# Fitting a nanobody to the charged helices of a Paenibacillus integrase

A surface that mixes acids, bases and greasy side chains poses a chemical problem: a binder has to cover the nonpolar parts without stranding a charge. The largely helical site on this Paenibacillus site-specific integrase, possibly one domain of a larger protein, is such a surface. All structures and effects here were computed, with outcomes resting on how a model rated each predicted interface, and nothing was measured.

Target sequence: MTKINELIEDFRLNQEILGREERYIDLCLFRLYRWEEFTVKVLGVAETEDVTPLHIKKYIQERQRVGKEVNRTINNNIATLKVFFQYLVNEELLMNRIIQCGGLEI

Starting nanobody: EVQLVESGGGLVQPGGSLRLSCAASDYTFGIYYMGWYRQAPGKGREFVAAIYGSGNIRYADSVKGRFTISRDNSKNTVYLQMNSLRAEDTAVYYCAAIDDDDDDHEYWGQGTQVTVSS

The two are predicted to dock like this:
């Protein structure tokens, strides 16, 4: 099992190697680190394999609680999480599973 | 609207040091991301360093080992300690930040000039 922050760093290096625009990388990392901080410090989950759909739902609820301009920002957060988890599955860094927070029907 | 105020730029000799500061104000939910970019004459803006509310830090390869970013979260102020300065570090340095309530918009300061010259 691998720590969430280690896999975020793996994702960062991959995005840099692919030559993604620095601004895109910054926005992805901003969203991922914010999600990781909540997941580790509030939910007590430090291992990526232990992240469940309920943990994602709780994070989305927290973002809704703190923000008034919710839909676009929430969609951006969900999209970044989807990209990150899909990357992990594609690279076989996470067991082949789908986190059910798809269109955010949660 | 977020406002960013940079300070600490100036003229310094090669091998010298400078410390830049950037304070953020007028944010709605708090500032989770703060970072530095720079722009040399005739070039595009280039990433330098970033620090996140989590304490995670990212550096451009060109400044690793020479620059140190740090943050005072109680004041939403970011610092860039620049050591072993070289002529190629000459640029206008811009502070960047993202307010939590509009996370696909980066805010920029006015910039501070750093000149490394004999």
């Amino acid at each position: 099992m691998t720590k969430i922050n280690e896999l975020i760093e793996d994702f960062r290096l991959n995005q840099e190697i692919l030559g993604r625009e620095e601004r895109y990388i910054d926005l992805c990392l901003f969203r991922l680190y914010r999600w990781e901080e909540f997941t580790v410090k509030v939910l007590g989950v430090a291992e990526t394999e232990d992240v469940t759909p309920l943990h994602i739902k709780k994070y989305i609820q927290e973002r809704q609680r703190v923000g008034k301009e919710v839909n676009r920002t929430i969609n951006n957060n969900i999209a970044t999480l989807k990209v990150f988890f899909q990357y992990l599955v594609n690279e076989e860094l996470l067991m082949n599973r789908i986190i059910q927070c798809g269109g955010l029907e949660i | 609207e977020v406002q960013l105020v940079e300070s600490g730029g100036g003229l310094v000799q090669p091998g010298g040091s400078l410390r830049l500061s950037c304070a953020a104000s007028d944010y709605t939910f708090g500032i989770y991301y703060m970072g530095w970019y720079r722009q040399a004459p005739g070039k595009g803006r280039e990433f330098v360093a970033a620090i996140y509310g989590s304490g995670n830090i990212r550096y451009a390869d060109s400044v690793k080992g020479r620059f140190t970013i740090s943050r005072d979260n109680s004041k939403n102020t970011v610092y860039l300690q620049m050591n072993s300065l070289r002529a190629e570090d000459t640029a206008v340095y811009y502070c960047a930040a993202i307010d939590d309530d509009d996370d696909d918009h980066e805010y920029w300061g006015q910039g501070t000039q750093v000149t490394v010259s004999s």

Numbering is sequential along each chain, rather than by an antibody scheme. All mutations are in the nanobody, and the starting design served as the current lead until something beat it.

## Trial 1: F29W and R58E

This pair was predicted to bind far worse. F29 in CDR1 had rested on target V66, while R58 in CDR2 formed salt bridges with target E16, E22 and D26. The variant had no reliable pose. Placing an acid among acids is the likely problem, though the mutations were not separated.

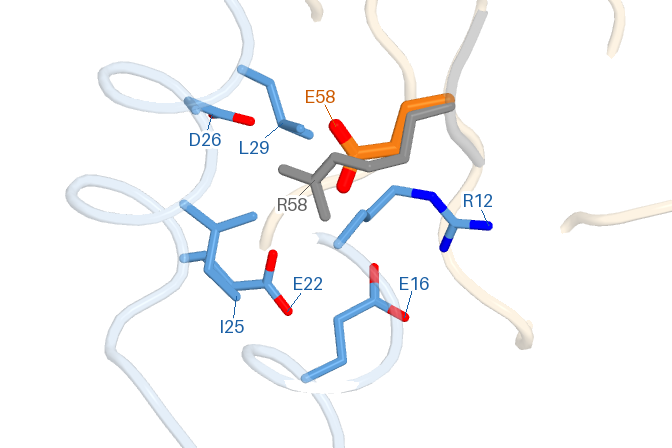
R58E laid onto the earlier pose near target E16, E22 and D26, with the old side chain gray, the new one orange and target residues blue. Dashes in these pictures mark polar contacts in a single prediction; the discussion ignores those that don't recur across predictions.

## Trial 2: D104Q

D104Q came out behind in the prediction. This CDR3 aspartate had paired with target R72 and hydrogen-bonded to target N76. Glutamine can hydrogen-bond but lacks the charge, which may explain why the placement became uncertain.

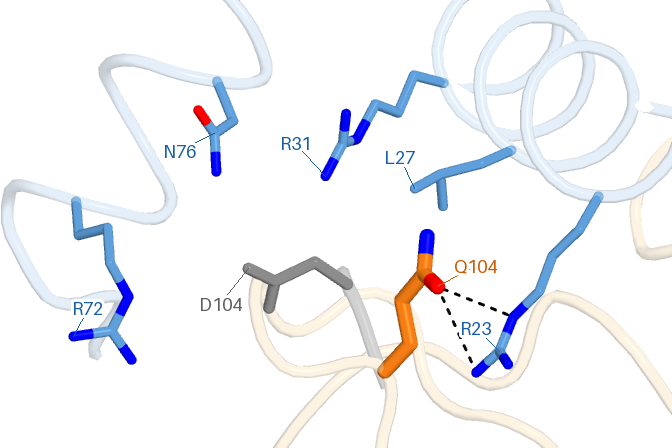
D104Q with target R72 and N76.

## Trial 3: Y52L and D100W

Together, these were predicted to be very harmful. Y52 in CDR2 had lain against target L29, F30 and Y33. D100 in CDR3 had a salt bridge to target R34 and a backbone hydrogen bond to target R63. With both a ring and a charge removed, and no dependable pose, either could be responsible.

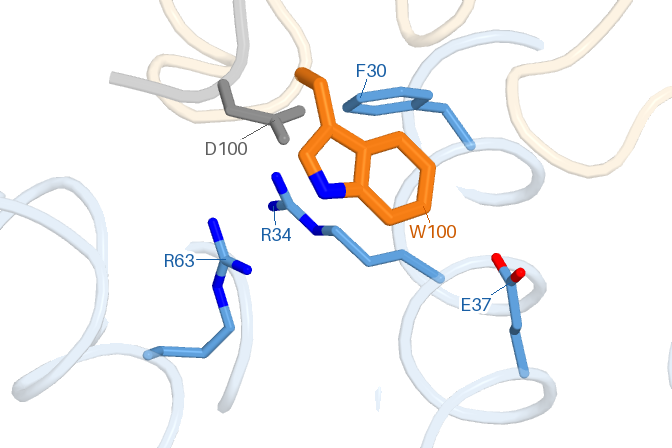
D100W with target F30, R34, E37 and R63.

## Trial 4: D100L

Alone, D100L fell far behind in the prediction. Leucine cannot pair with target R34, and the model no longer settled on a complex. A greasy side chain seems poorly suited to this basic neighborhood.

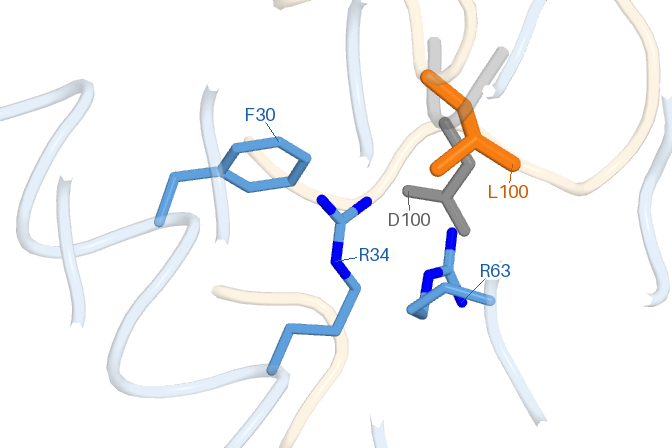
D100L with target F30, R34 and R63.

## Trial 5: D103E and D104P

Predicted binding was much worse with this CDR3 pair. D103 had touched target F30, bridged to R31 and R34, and hydrogen-bonded to N77. Glutamate lengthens that acid, while proline removes D104's charge and constrains the backbone. Either might have upset the loop, and the docking was unresolved.

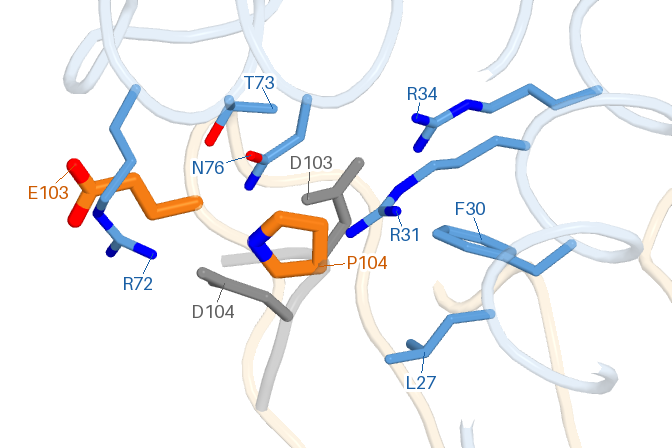
D103E and D104P laid onto the earlier pose near target R31, R34 and R72.

## Trial 6: D100L and D101S

The prediction put this combination far behind. D101 had sat near target E69, so serine should remove a repulsion. Any such relief failed to rescue D100L, and no trustworthy pose emerged.

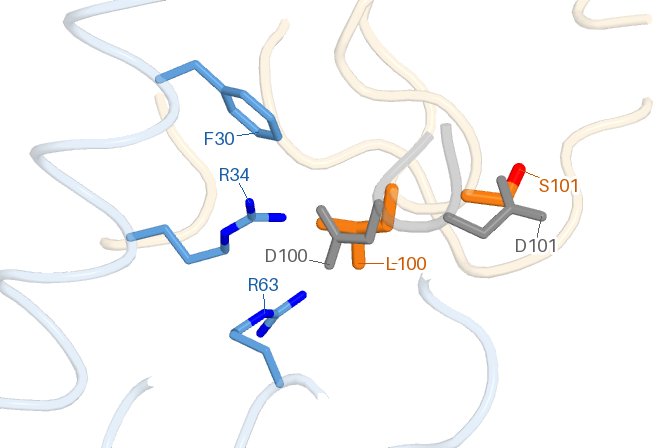
D100L and D101S with target F30, R34 and R63.

## Trial 7: Y33V and Y52F

These mutations were predicted to be strongly harmful. The nanobody's Y33, in CDR1, had hydrogen-bonded to target D26 and leaned on target F30. Valine loses both ring and hydroxyl, while phenylalanine at 52 loses only a hydroxyl. The first is the bigger chemical change, but an uncertain complex cannot apportion blame.

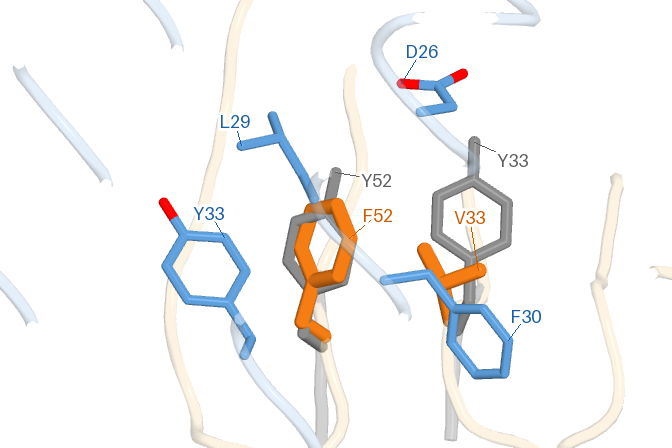
Y33V and Y52F laid onto the earlier pose near target D26, L29, F30 and Y33.

## Trial 8: R58K and D102E

Although both charges were preserved, the pair was predicted to bind far worse and could not be placed with confidence. Lysine may not span the target acids as arginine's broad guanidinium did. Alternatively, glutamate may overshoot the salt bridge that D102 in CDR3 made with target R72.

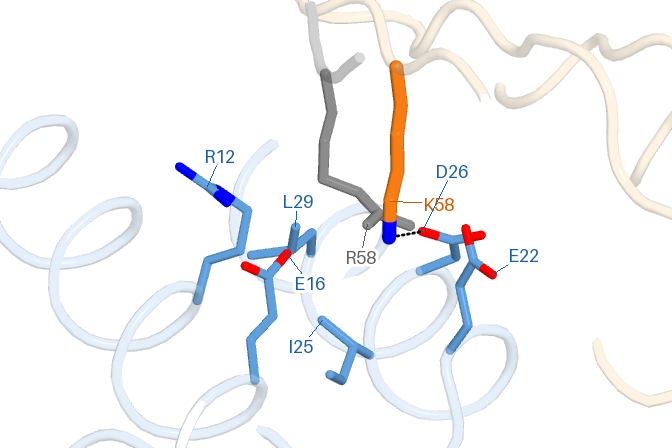
R58K with target E16, E22 and D26.

## Trial 9: G53F

G53F was predicted to be harmful. This CDR2 glycine had only grazed target E37, so contacts do not explain the doubtful pose that followed. The loop may need glycine's flexibility or lack room for a ring.

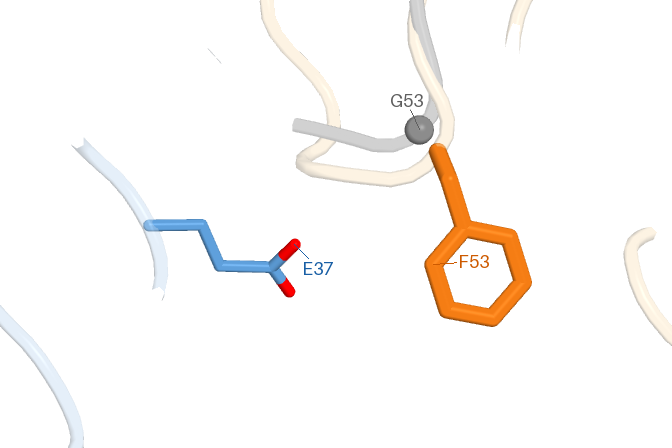
G53F with target E37.

## Trial 10: Y52Q

Y52Q came out far behind in the prediction, with no convincing docking. Glutamine lacks the flat ring that covered target L29, F30 and Y33, suggesting that aromatic packing mattered here.

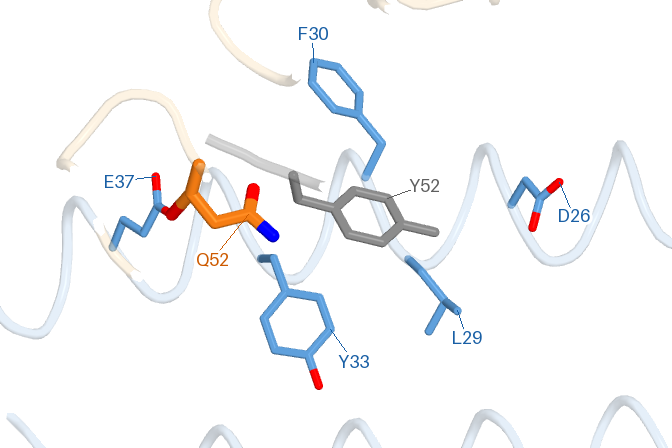
Y52Q with target D26, L29, F30 and Y33.

## Trial 11: D103Q

A large predicted loss followed D103Q. Glutamine is longer than aspartate and cannot form salt bridges with target R31 and R34. The complex became ill-defined, plausibly because both reach and charge mattered.

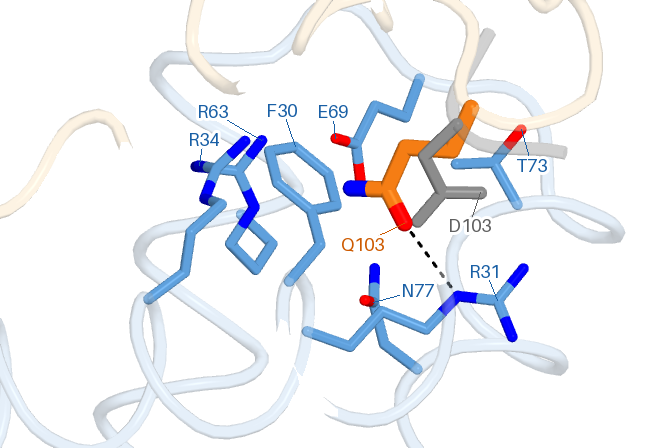
D103Q with target F30, R31, R34 and N77.

## Trial 12: R58D

R58D was predicted to bind far worse. No firm pose remained, and repulsion from target E16, E22 and D26 is the natural inference. Unlike trial 1, this isolated the charge reversal.

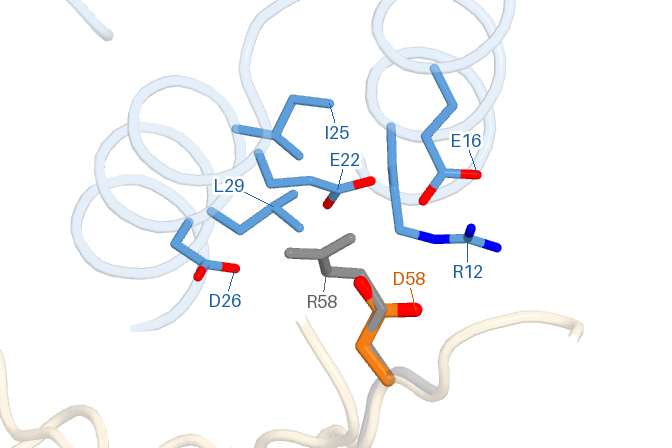
R58D laid onto the earlier pose near target E16, E22 and D26.

## Trial 13: D100T

Threonine at 100 was also predicted to be very harmful, leaving the binding mode uncertain. It is small and polar, so greasiness alone cannot explain the losses here. Every replacement removed the negative charge near target R34.

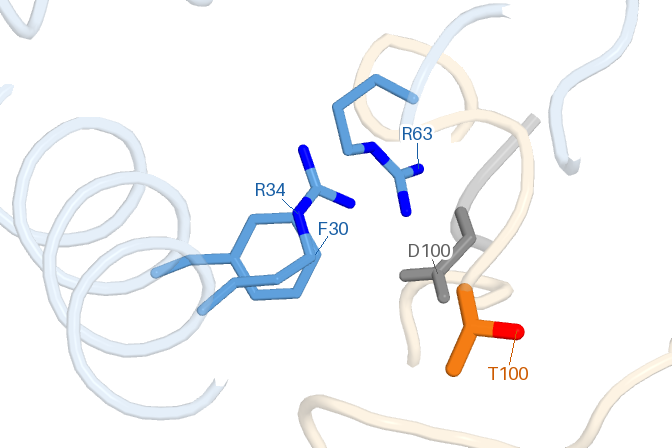
D100T with target F30, R34 and R63.

## Trial 14: Y52F and D103N

This pair came out behind in the prediction, though less severely than D103Q. Phenylalanine keeps the ring facing target F30, and asparagine keeps aspartate's shape without its charge. Similar shapes may have softened the loss, but the pose was unreliable and neither mutation was tested alone.

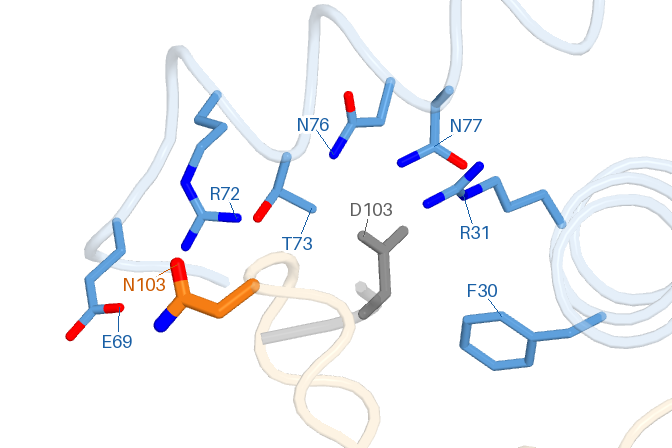
D103N laid onto the earlier pose near target F30, R31 and N77.

## Trial 15: N56G

N56G was predicted to be helpful and became the current lead. The CDR2 asparagine had pressed against target Y33, which glycine only brushed. Meanwhile, the nanobody's Y52 gained packing with target D26, and its R58 with target I25. Removing the side chain may have let the loop settle more closely.

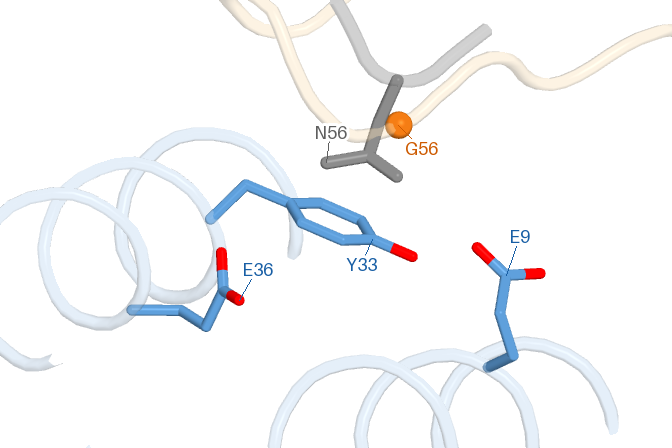
N56G with target E9, Y33 and E36.

## Trial 16: S54R and G55N

Added to the N56G lead, this CDR2 pair was predicted to be harmless but no better, and was not kept. Where serine had skimmed target E37 and K41, arginine formed a salt bridge with the acid but sat near the like-charged lysine. Position 55 traded slight contact with target Y33 for slight contact with E36.

Elsewhere, CDR3 gained backbone hydrogen bonds to target R34 and T73. However, D103 lost its links to target R34 and N77, and the nanobody's F29 left target V66. Gains and losses apparently cancelled.

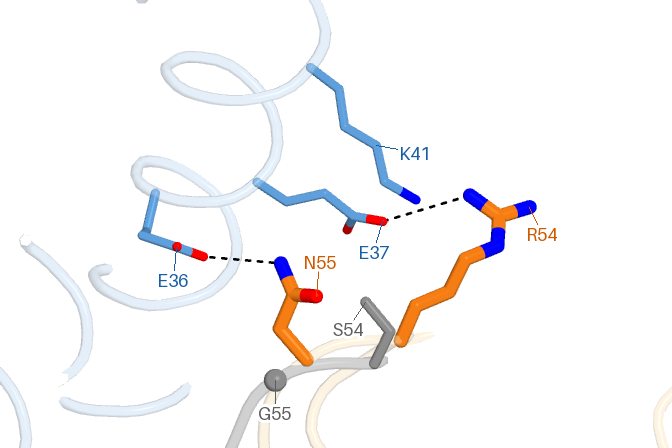
S54R and G55N with target E36, E37 and K41.

## Trial 17: F29N and G55I

This pair, also built on N56G, was predicted to bind far better and became the current lead. Position 29 gave up target V66 and only grazed K68. Isoleucine at 55 lay against target Y33, E36 and E37, where glycine had offered almost nothing. That added packing is a plausible cause, though neither mutation was isolated.

The nanobody's S54 also gained a hydrogen bond to target K41, its framework Y37 met target E22, and its I98 met target L27. D100 and D103 both lost their salt bridges to target R34, and D100 its bond to R63, so those links were dispensable in this design.

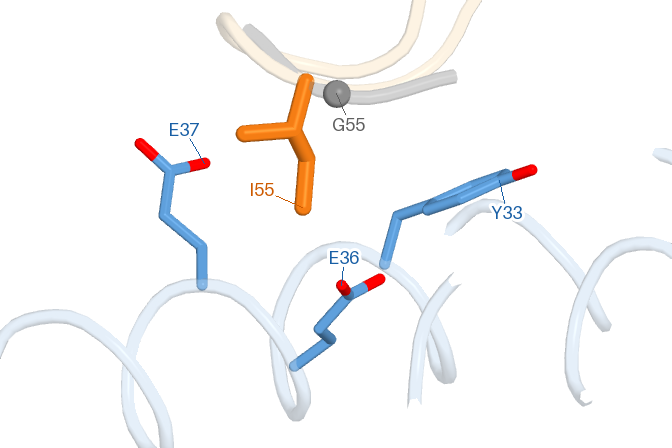
G55I with target Y33, E36 and E37.

## Trial 18: Y52H

Y52H was predicted to bind far worse than the new lead. Tyrosine now hydrogen-bonded to target D26 as well as covering L29, F30 and Y33. Histidine's smaller, more polar ring probably could not do both, and the model found no secure placement.

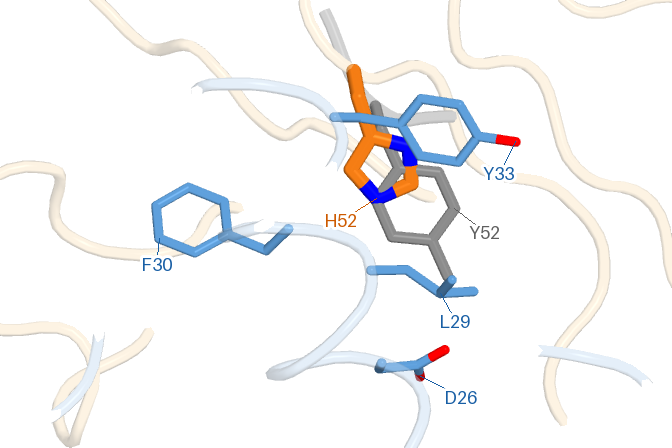
Y52H with target D26, L29, F30 and Y33.

## What the predictions favor

The best design carried F29N, G55I and N56G. It came out far ahead of the start, with a confidently predicted interface.

Final nanobody: EVQLVESGGGLVQPGGSLRLSCAASDYTNGIYYMGWYRQAPGKGREFVAAIYGSIGIRYADSVKGRFTISRDNSKNTVYLQMNSLRAEDTAVYYCAAIDDDDDDHEYWGQGTQVTVSS

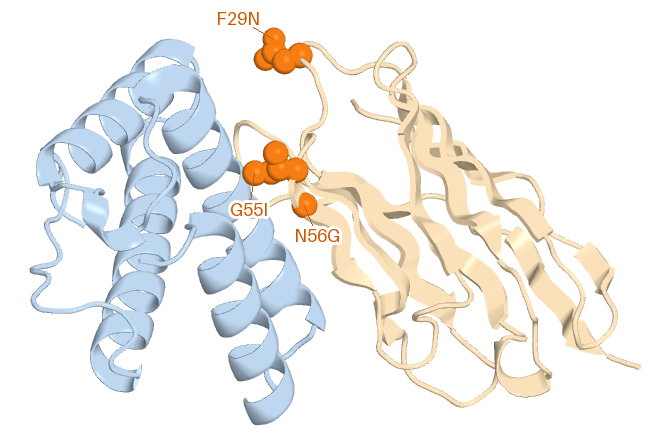
The final complex, with the target pale blue, the nanobody pale orange and side chains that differ from the start as orange spheres.

The predictions favor aromatic cover over target F30 and its neighbors, supplied by nanobody Y32, Y33 and Y52, with hydrogen bonds to target D26 and E37. They favor arginine at nanobody position 58, facing target E16, E22 and D26. In CDR3, they favor short acids: D103 for target R31, and D102 and D104 for target R72. D100 also resisted replacement in the starting design, although its salt bridge later disappeared.

The room for improvement appeared in CDR2, with glycine at 56 and, alongside F29N, isoleucine at 55. The changes to avoid are an acid at 58, a bulky ring at 53, a smaller polar residue at 52, and neutral replacements for D100, D103 or D104.